Interviewer: The target is a methyl-accepting chemotaxis protein from the Pseudomonas syringae group.

Target sequence: MQKILKAIRELQRRIAETMEQIQKALKDPSLSPEERRTKAAALQTVLTTLQAQVSNSTADLSSLMNSLNSSDADKTKAGMLVLAKM

Starting minibinder: PSEEEIDKLFEEIIEFFRKYDPGKEGHIKRLAREYKKAEKEGNIMKMMIILVQFLKNLTQLIQIVKDVEDKEKIRQLIDELIKMALKLISS

Computed backbone of the complex, before any changes:
């Protein structure tokens, strides 16, 4: 459980960093319009990929909690922790 | 990453497409060849575009994979591709 939560928090940190990189690329005057668009599009794909991994890891957390016979209160608490970090 | 490490990464990706979505295997092989060509040419922009295509294809593939061990291996491949793409983007 703690390992999955740690992985989700790390993915969320990388999401925030990627969003910052998108803004930096869009504002970078040294890039041609084509370079700017290509870098922003690549960063957007990285962002979308990281978001998909969060969804996948959240589903794995739910499955793990069910197989460990975790209480409904524990599942709600873990879900709230994930949502609070989003 | 070394040329050998990149070749191993691409072969592992090709093998997963061969196993789970063989209709795309040829396309993935072409992406791998085009990446190596772009690398020899020093074409950083084309390398980024190709890595993005790898990411999009693997994201689709993992959704039809049910085996837990194979899913985790595919997640590791996606993570390696993200690292490579971010390195090129910041270069």
């Amino acid at each position: 459980m703690q390992k999955i939560l740690k992985a989700i928090r790390e993915l969320q940190r990388r999401i925030a960093e990627t969003m910052e990189q998108i803004q930096k690329a869009l504002k970078d005057p040294s890039l041609s319009p084509e370079e700017r668009r290509t870098k922003a599009a690549a960063l957007q794909t990285v962002l979308t990929t990281l978001q998909a991994q969060v969804s996948n890891s959240t589903a794995d957390l739910s499955s793990l909690m069910n197989s460990l016979n975790s209480s409904d209160a524990d599942k709600t608490k873990a879900g709230m922790l994930v949502l609070a970090k989003m | 990453p070394s040329e050998e490490e990149i070749d191993k990464l691409f072969e592992e990706i090709i093998e997963f497409f061969r196993k789970y979505d063989p209709g795309k295997e040829g396309h993935i092989k072409r992406l791998a060849r085009e990446y190596k060509k772009a690398e020899k040419e020093g074409n950083i922009m084309k390398m980024m575009i190709i890595l993005v295509q790898f990411l999009k294809n693997l994201t689709q593939l993992i959704q039809i994979v049910k085996d837990v061990e194979d899913k985790e291996k595919i997640r590791q491949l996606i993570d390696e591709l993200i690292k490579m793409a971010l390195k090129l983007i910041s270069s």

Designer: Every structure and outcome here comes from computational prediction, with no binding measured.

Interviewer: Would I62L in the binder be a gain or a loss for binding?

Designer: A predicted loss. Ile62, on the binder's third helix, has no lasting contact with the target, whereas leucine rests against the target's Asn56. That added contact doesn't explain the drop. The starting design remains the running best.

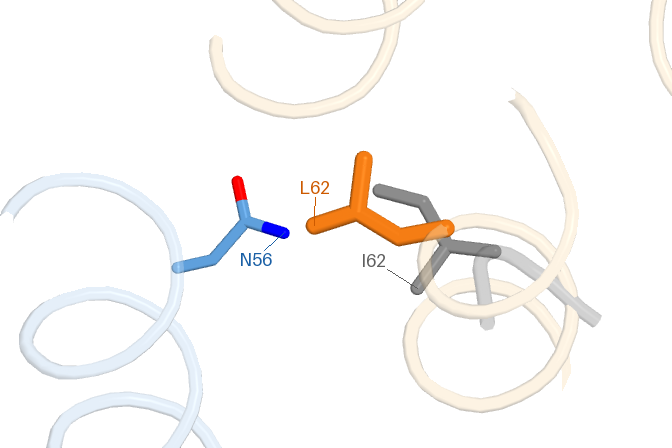
I62L beside the target's Asn56, with the old side chain gray, the new one orange and target residues blue. Each close-up shows one of several predicted models, with close polar atoms joined by dashes; the description keeps to bonds found in a majority of the models.

Interviewer: Does V52A reduce the binder's affinity?

Designer: Yes, predicted affinity decreases. Alanine still meets the target's Ala42 and Thr45, as this third-helix valine does, but probably fills the space less well. Elsewhere, the binder's Ile89 loses the target's Ala42, and its Lys83 comes near the target's Arg14, which is also positive. Valine stays.

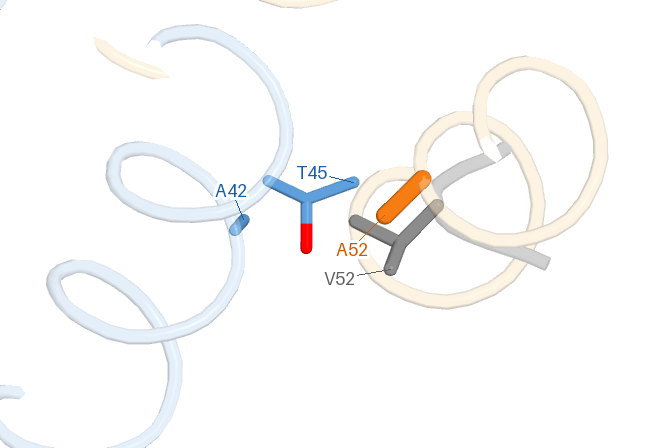
V52A with the target's Ala42 and Thr45.

Interviewer: Can you tell me whether T59V with R75N improves affinity?

Designer: No, predicted affinity drops sharply. The binder's Thr59 grazes the target's Thr49 and Ala52, while Arg75, on its fourth helix, hydrogen-bonds to the target's Asn56 and forms a salt bridge with Asp60. The mutant has no reliable modelled placement, so I can't read new contacts or divide the blame. Neither change is kept.

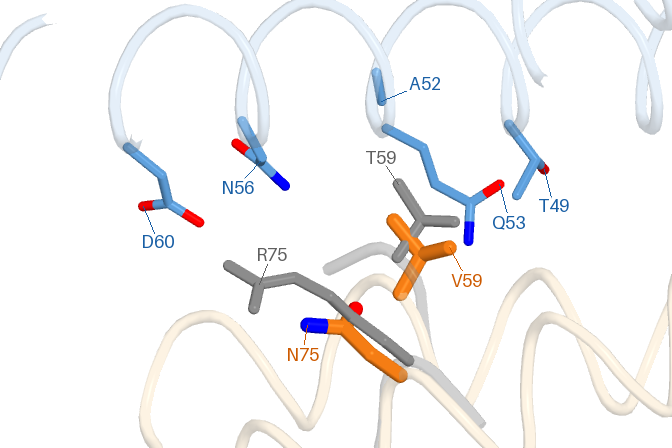
R75N and T59V with the target's Thr49, Ala52, Gln53, Asn56 and Asp60.

Interviewer: Would M45Q with R75Y be a gain or a loss?

Designer: A large predicted loss, with no dependable binding arrangement. Met45, on the binder's third helix, lies against the target's Glu35 and Thr38. Glutamine is more polar, and tyrosine lacks the charge that pairs Arg75 with the target's Asp60. Either could matter, and both are discarded.

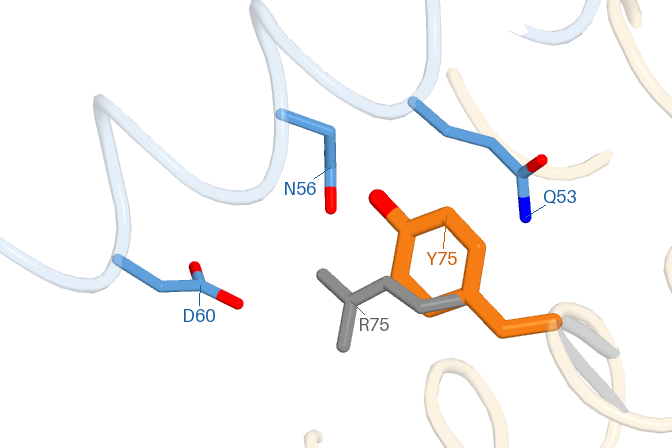
R75Y laid onto the earlier design's pose, near the target's Gln53, Asn56 and Asp60.

Interviewer: Does L86Y reduce affinity?

Designer: Yes, it is predicted to. Leu86, on the binder's fourth helix, only brushes the target's Gln21, Leu43 and Val46. Tyrosine presses on Leu43 and hydrogen-bonds to the target's Thr18, but the binder's Ile89 loses the target's Ala42. Fitting the ring may disturb neighboring packing, so leucine stays.

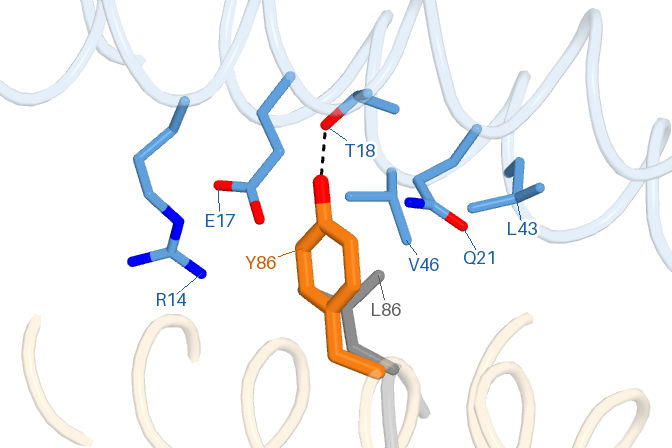
L86Y among the target's Thr18, Gln21, Leu43 and Val46.

Interviewer: Does L86W improve affinity?

Designer: No, computed affinity falls steeply, and leucine's light contacts give way to an uncertain placement of the whole binder. With tryptophan faring even worse than tyrosine, I infer that there is little room for bulk here. The running best is unchanged.

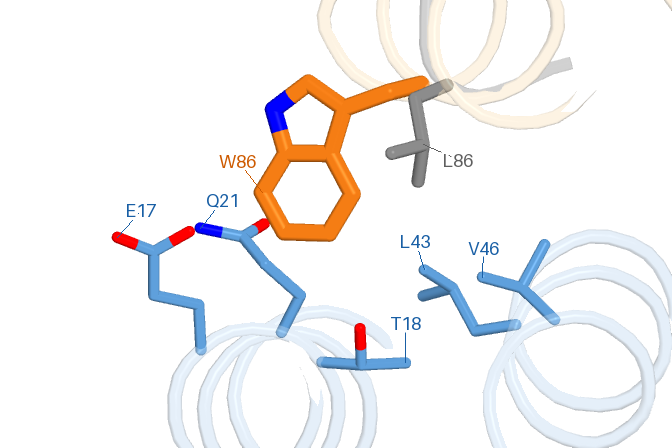
L86W among the target's Thr18, Gln21, Leu43 and Val46.

Interviewer: Is I62L together with L77A a gain or a loss?

Designer: A loss in the model. The binder's Leu62 again reaches the target's Asn56, while position 77, on the fourth helix, has no persistent target contact as leucine or alanine. I62L loses ground alone too, so the effect of L77A is unclear. Both are set aside.

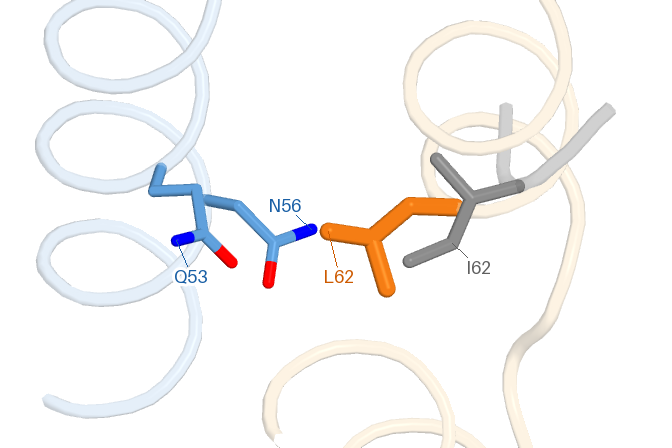
I62L near the target's Gln53 and Asn56.

Interviewer: Does M48L with I89V reduce affinity?

Designer: No, predicted affinity seems steady. The binder's Met48 leans on the target's Lys39, whereas leucine only skims it and Ala42. On the fourth helix, Val89 keeps isoleucine's backbone hydrogen bond to Lys39 and its packing on Lys39 and Leu43, but loses Ala42.

The binder's Met45 also picks up Lys39, its Arg75 loses the bond to the target's Asn56, and its Lys83 approaches the target's like-charged Arg14. These shifts may offset one another, and the running best stands.

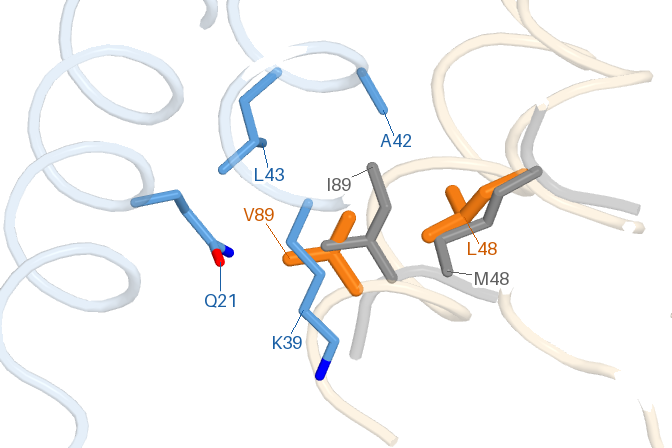
I89V and M48L with the target's Gln21, Lys39, Ala42 and Leu43.

Interviewer: Tell me whether I82G with S91Q improves affinity.

Designer: No, expected affinity drops heavily, and no trustworthy complex emerges. Ile82, on the binder's fourth helix, covers the target's hydrophobic Val46 and Leu50, while its terminal Ser91 hardly meets the target's Lys39. Glycine removes that cover and tends to loosen helices, making it the likelier cause, though the pairing prevents certainty. Neither is kept.

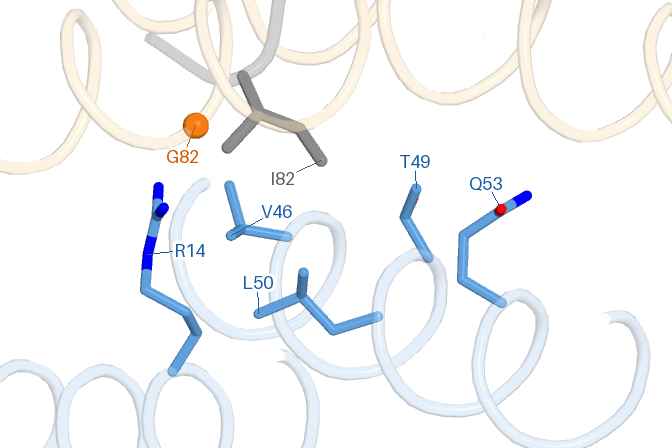
I82G facing the target's Val46, Thr49 and Leu50.

Interviewer: Would A85V be a gain or a loss?

Designer: A predicted gain. Ala85, on the binder's fourth helix, makes no steady target contact, but valine reaches the target's Val46. Its extra methyl groups plausibly fill a gap beside that hydrophobic side chain. The target's Ala42 also gains contact with the binder's Met48 while losing Ile89. This mutant becomes the running best.

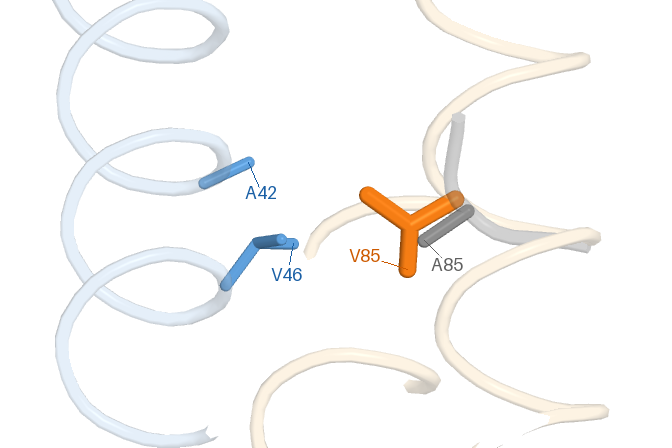
A85V with the target's Ala42 and Val46.

Interviewer: Does I49S reduce affinity?

Designer: No, it looks steady in the prediction. Ile49, on the binder's third helix, sits against the target's Thr38, and the smaller, polar serine lets go. That contact appears to contribute little. With nothing gained, the running best keeps isoleucine.

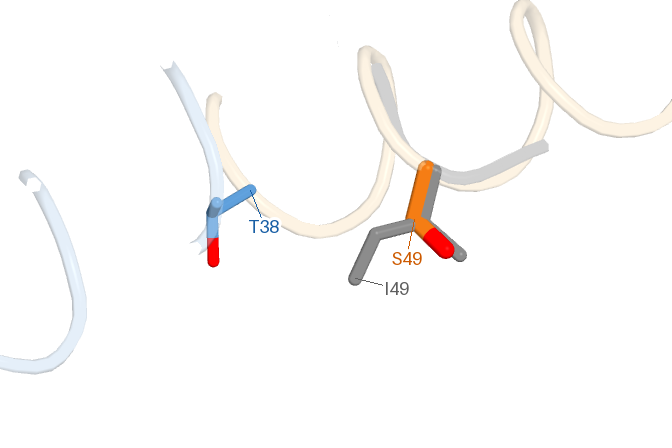
I49S beside the target's Thr38.

Interviewer: Does V52F with L55M improve affinity?

Designer: No, modelled affinity is much lower. Phenylalanine keeps valine's contacts with the target's Ala42 and Thr45. The binder's Leu55 lightly touches the target's Thr45, Val46 and Thr49, whereas methionine settles on Thr49. The binder's Ile62 gains the target's Asn56, but its Met45 loses Glu35 and its Met48 loses Lys39 and Ala42. The new side chains may lever that end of the third helix away. Both are dropped.

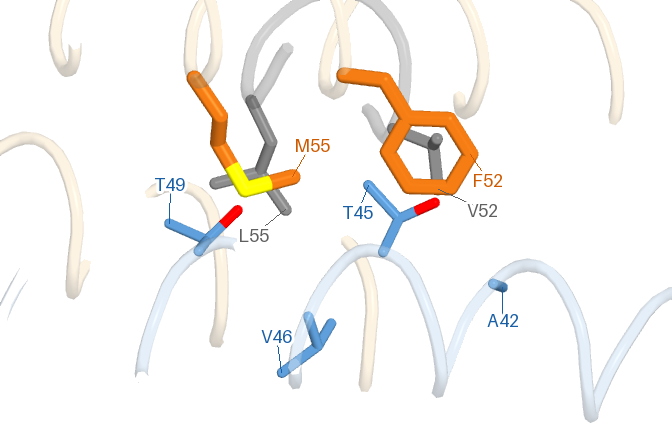
V52F and L55M with the target's Ala42, Thr45, Val46 and Thr49.

Interviewer: Would E3P with D79N be a gain or a loss?

Designer: A computed loss. Asp79, on the binder's fourth helix, forms a salt bridge with the target's Arg14, and neutral asparagine trades it for a hydrogen bond to the target's Gln53. Position 3, on the first helix, has no steady target contact either way. I suspect the lost charge pair, though proline could affect the fold. Neither carries forward.

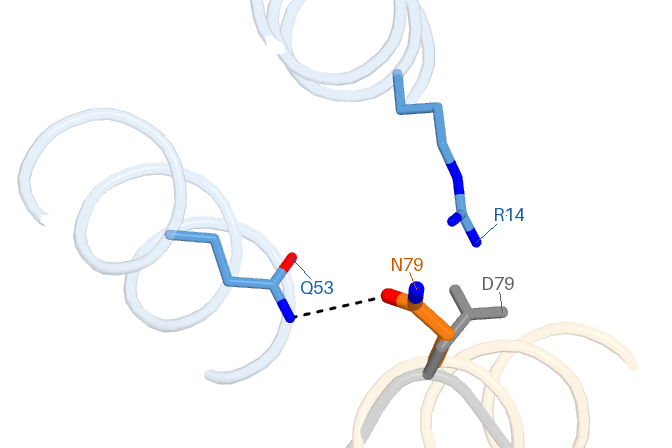
D79N with the target's Arg14 and Gln53.

Interviewer: Does R75N with I89V reduce affinity?

Designer: No, predicted affinity increases. Asn75 gives up arginine's bonds to the target's Asn56 and Asp60 and just grazes Gln53. Val89 retains the backbone hydrogen bond to the target's Lys39 and the packing on Leu43, but no longer packs against Lys39. These contacts don't explain the gain, and I can't credit either change alone. The arginine's salt bridge does appear dispensable here. Both changes join A85V in the running best.

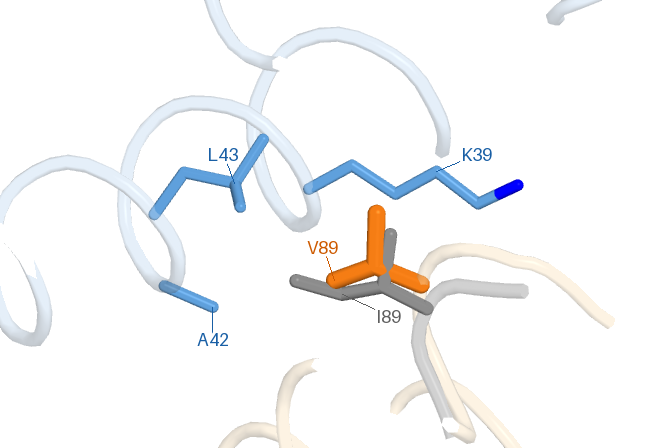
I89V with the target's Lys39, Ala42 and Leu43.

Interviewer: Can you say whether V52Y with D79G improves affinity?

Designer: No, predicted affinity falls a long way, and the binder finds no convincing position. Tyrosine puts a large ring where valine fits against the target's Ala42 and Thr45, and glycine removes the charge that pairs with the target's Arg14. Crowding, the missing salt bridge or both could be responsible. The running best holds.

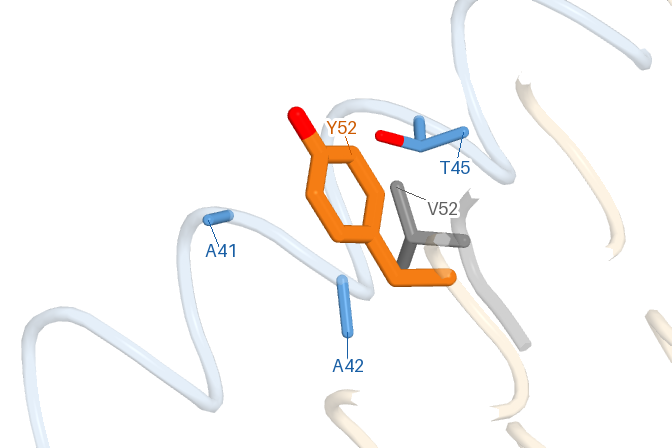
V52Y near the target's Ala41, Ala42 and Thr45.

Interviewer: Is N75R with D79N a gain or a loss?

Designer: An expected loss. Arginine at 75 swaps a slight touch on the target's Gln53 for the restored salt bridge to Asp60. Asparagine at 79 gives up the bridge to the target's Arg14, merely brushing it and Gln53. The two bridges don't seem interchangeable. Every mutant lacking Asp79 fares worse, although each carries another change. The binder keeps Asn75 and Asp79.

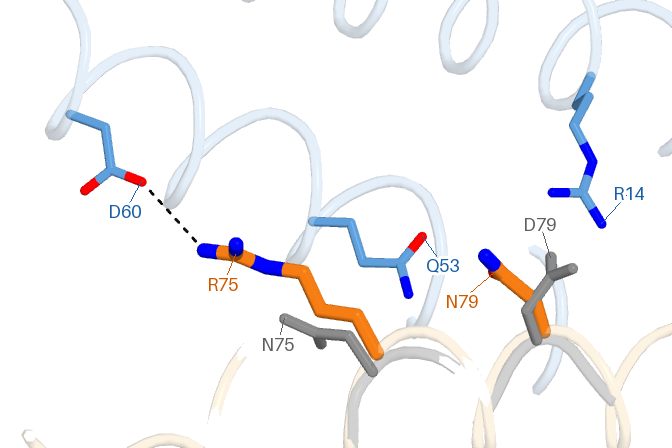
D79N and N75R with the target's Arg14, Gln53 and Asp60.

Interviewer: Does I49V with L55Y reduce affinity?

Designer: Yes, greatly in the prediction, which yields no credible docking. In the running best, Ile49 contacts the target's Thr38, and Leu55 skims its Thr45 and Val46. Since even serine is tolerated at 49, the bulky tyrosine at 55 is the stronger suspect. Neither change stays.

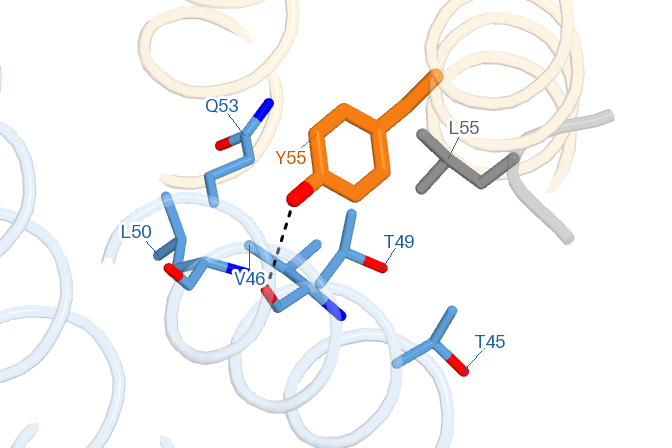
L55Y near the target's Thr45, Val46 and Thr49.

Interviewer: Does M45F with L55M improve affinity?

Designer: No, computed affinity drops substantially. The binder's Met45 lies along the target's Glu34, Glu35 and Thr38, while phenylalanine loses Glu34 and adds Lys39. Methionine at 55 turns leucine's light contacts into firmer packing on the target's Val46. The contacts offer no clear reason for so large a fall. L55M features in another heavy loss, but is never tested alone. Both changes are left behind.

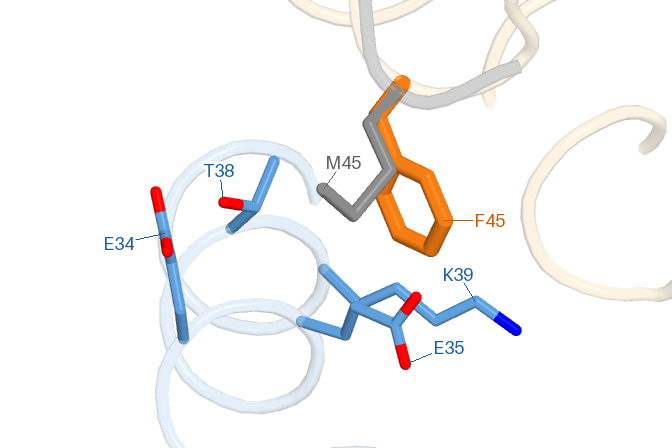
M45F with the target's Glu34, Glu35, Thr38 and Lys39.

Interviewer: Would I82V be a gain or a loss?

Designer: A predicted loss. The binder's Ile82 nestles against the target's Val46, Thr49 and Leu50. Valine, one carbon smaller, only grazes Val46 and Thr49 and misses Leu50. The binder's Leu86 closes in on Val46, apparently without making up the difference. This patch seems to need isoleucine's reach, so it stays.

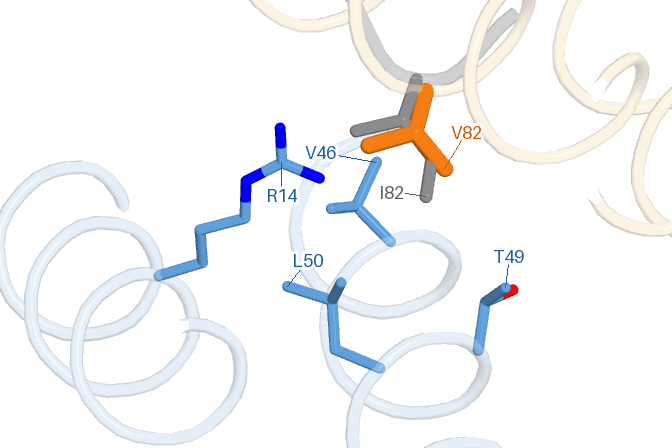
I82V with the target's Val46, Thr49 and Leu50.

Interviewer: Which design is best overall?

Designer: The one carrying R75N, A85V and I89V. It is predicted to bind far better than the start, with a confidently modelled interface.

Final sequence: PSEEEIDKLFEEIIEFFRKYDPGKEGHIKRLAREYKKAEKEGNIMKMMIILVQFLKNLTQLIQIVKDVEDKEKINQLIDELIKMVLKLVSS

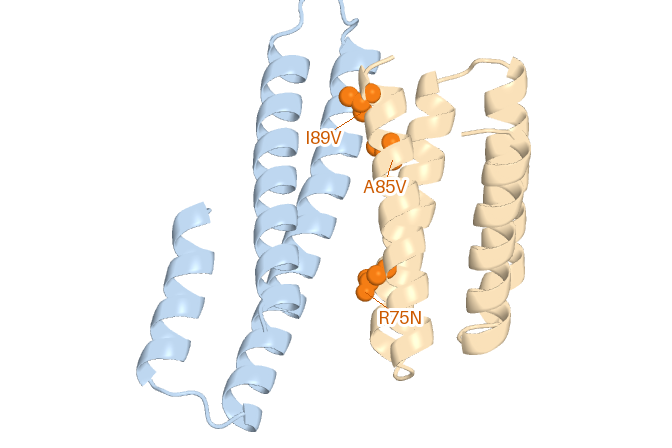
The final complex, with the target pale blue, the binder pale orange and side chains that differ from the start as orange spheres.

Interviewer: What does this target want from a binder?

Designer: The predictions favor closely fitted hydrophobic side chains from the binder's third and fourth helices, laid along the target's helical surface from Glu34 to Leu50. On the fourth helix, that means isoleucine at 82 over the target's Val46, Thr49 and Leu50, valine at 85 against Val46, and valine at 89 against Leu43 with a backbone hydrogen bond to Lys39. They also appear to favor a negative charge at 79, facing the target's Arg14. Position 75 can do without its salt bridge, at least alongside Val89.

On the third helix, the favored design has Met45 on the target's Glu34, Glu35 and Thr38, Met48 on Lys39, Val52 on Ala42 and Thr45, and Lys56 on Thr45. Position 49 seems forgiving.

The predictions argue against shrinking the binder's 52 or 82, putting leucine at 62, or placing large rings at 86. Rings at 45, 52 and 55 also look unfavorable, though those come only from paired changes. Extra contacts often accompany weaker predicted binding, so what seems to count is a side chain that fills its space without crowding its neighbors.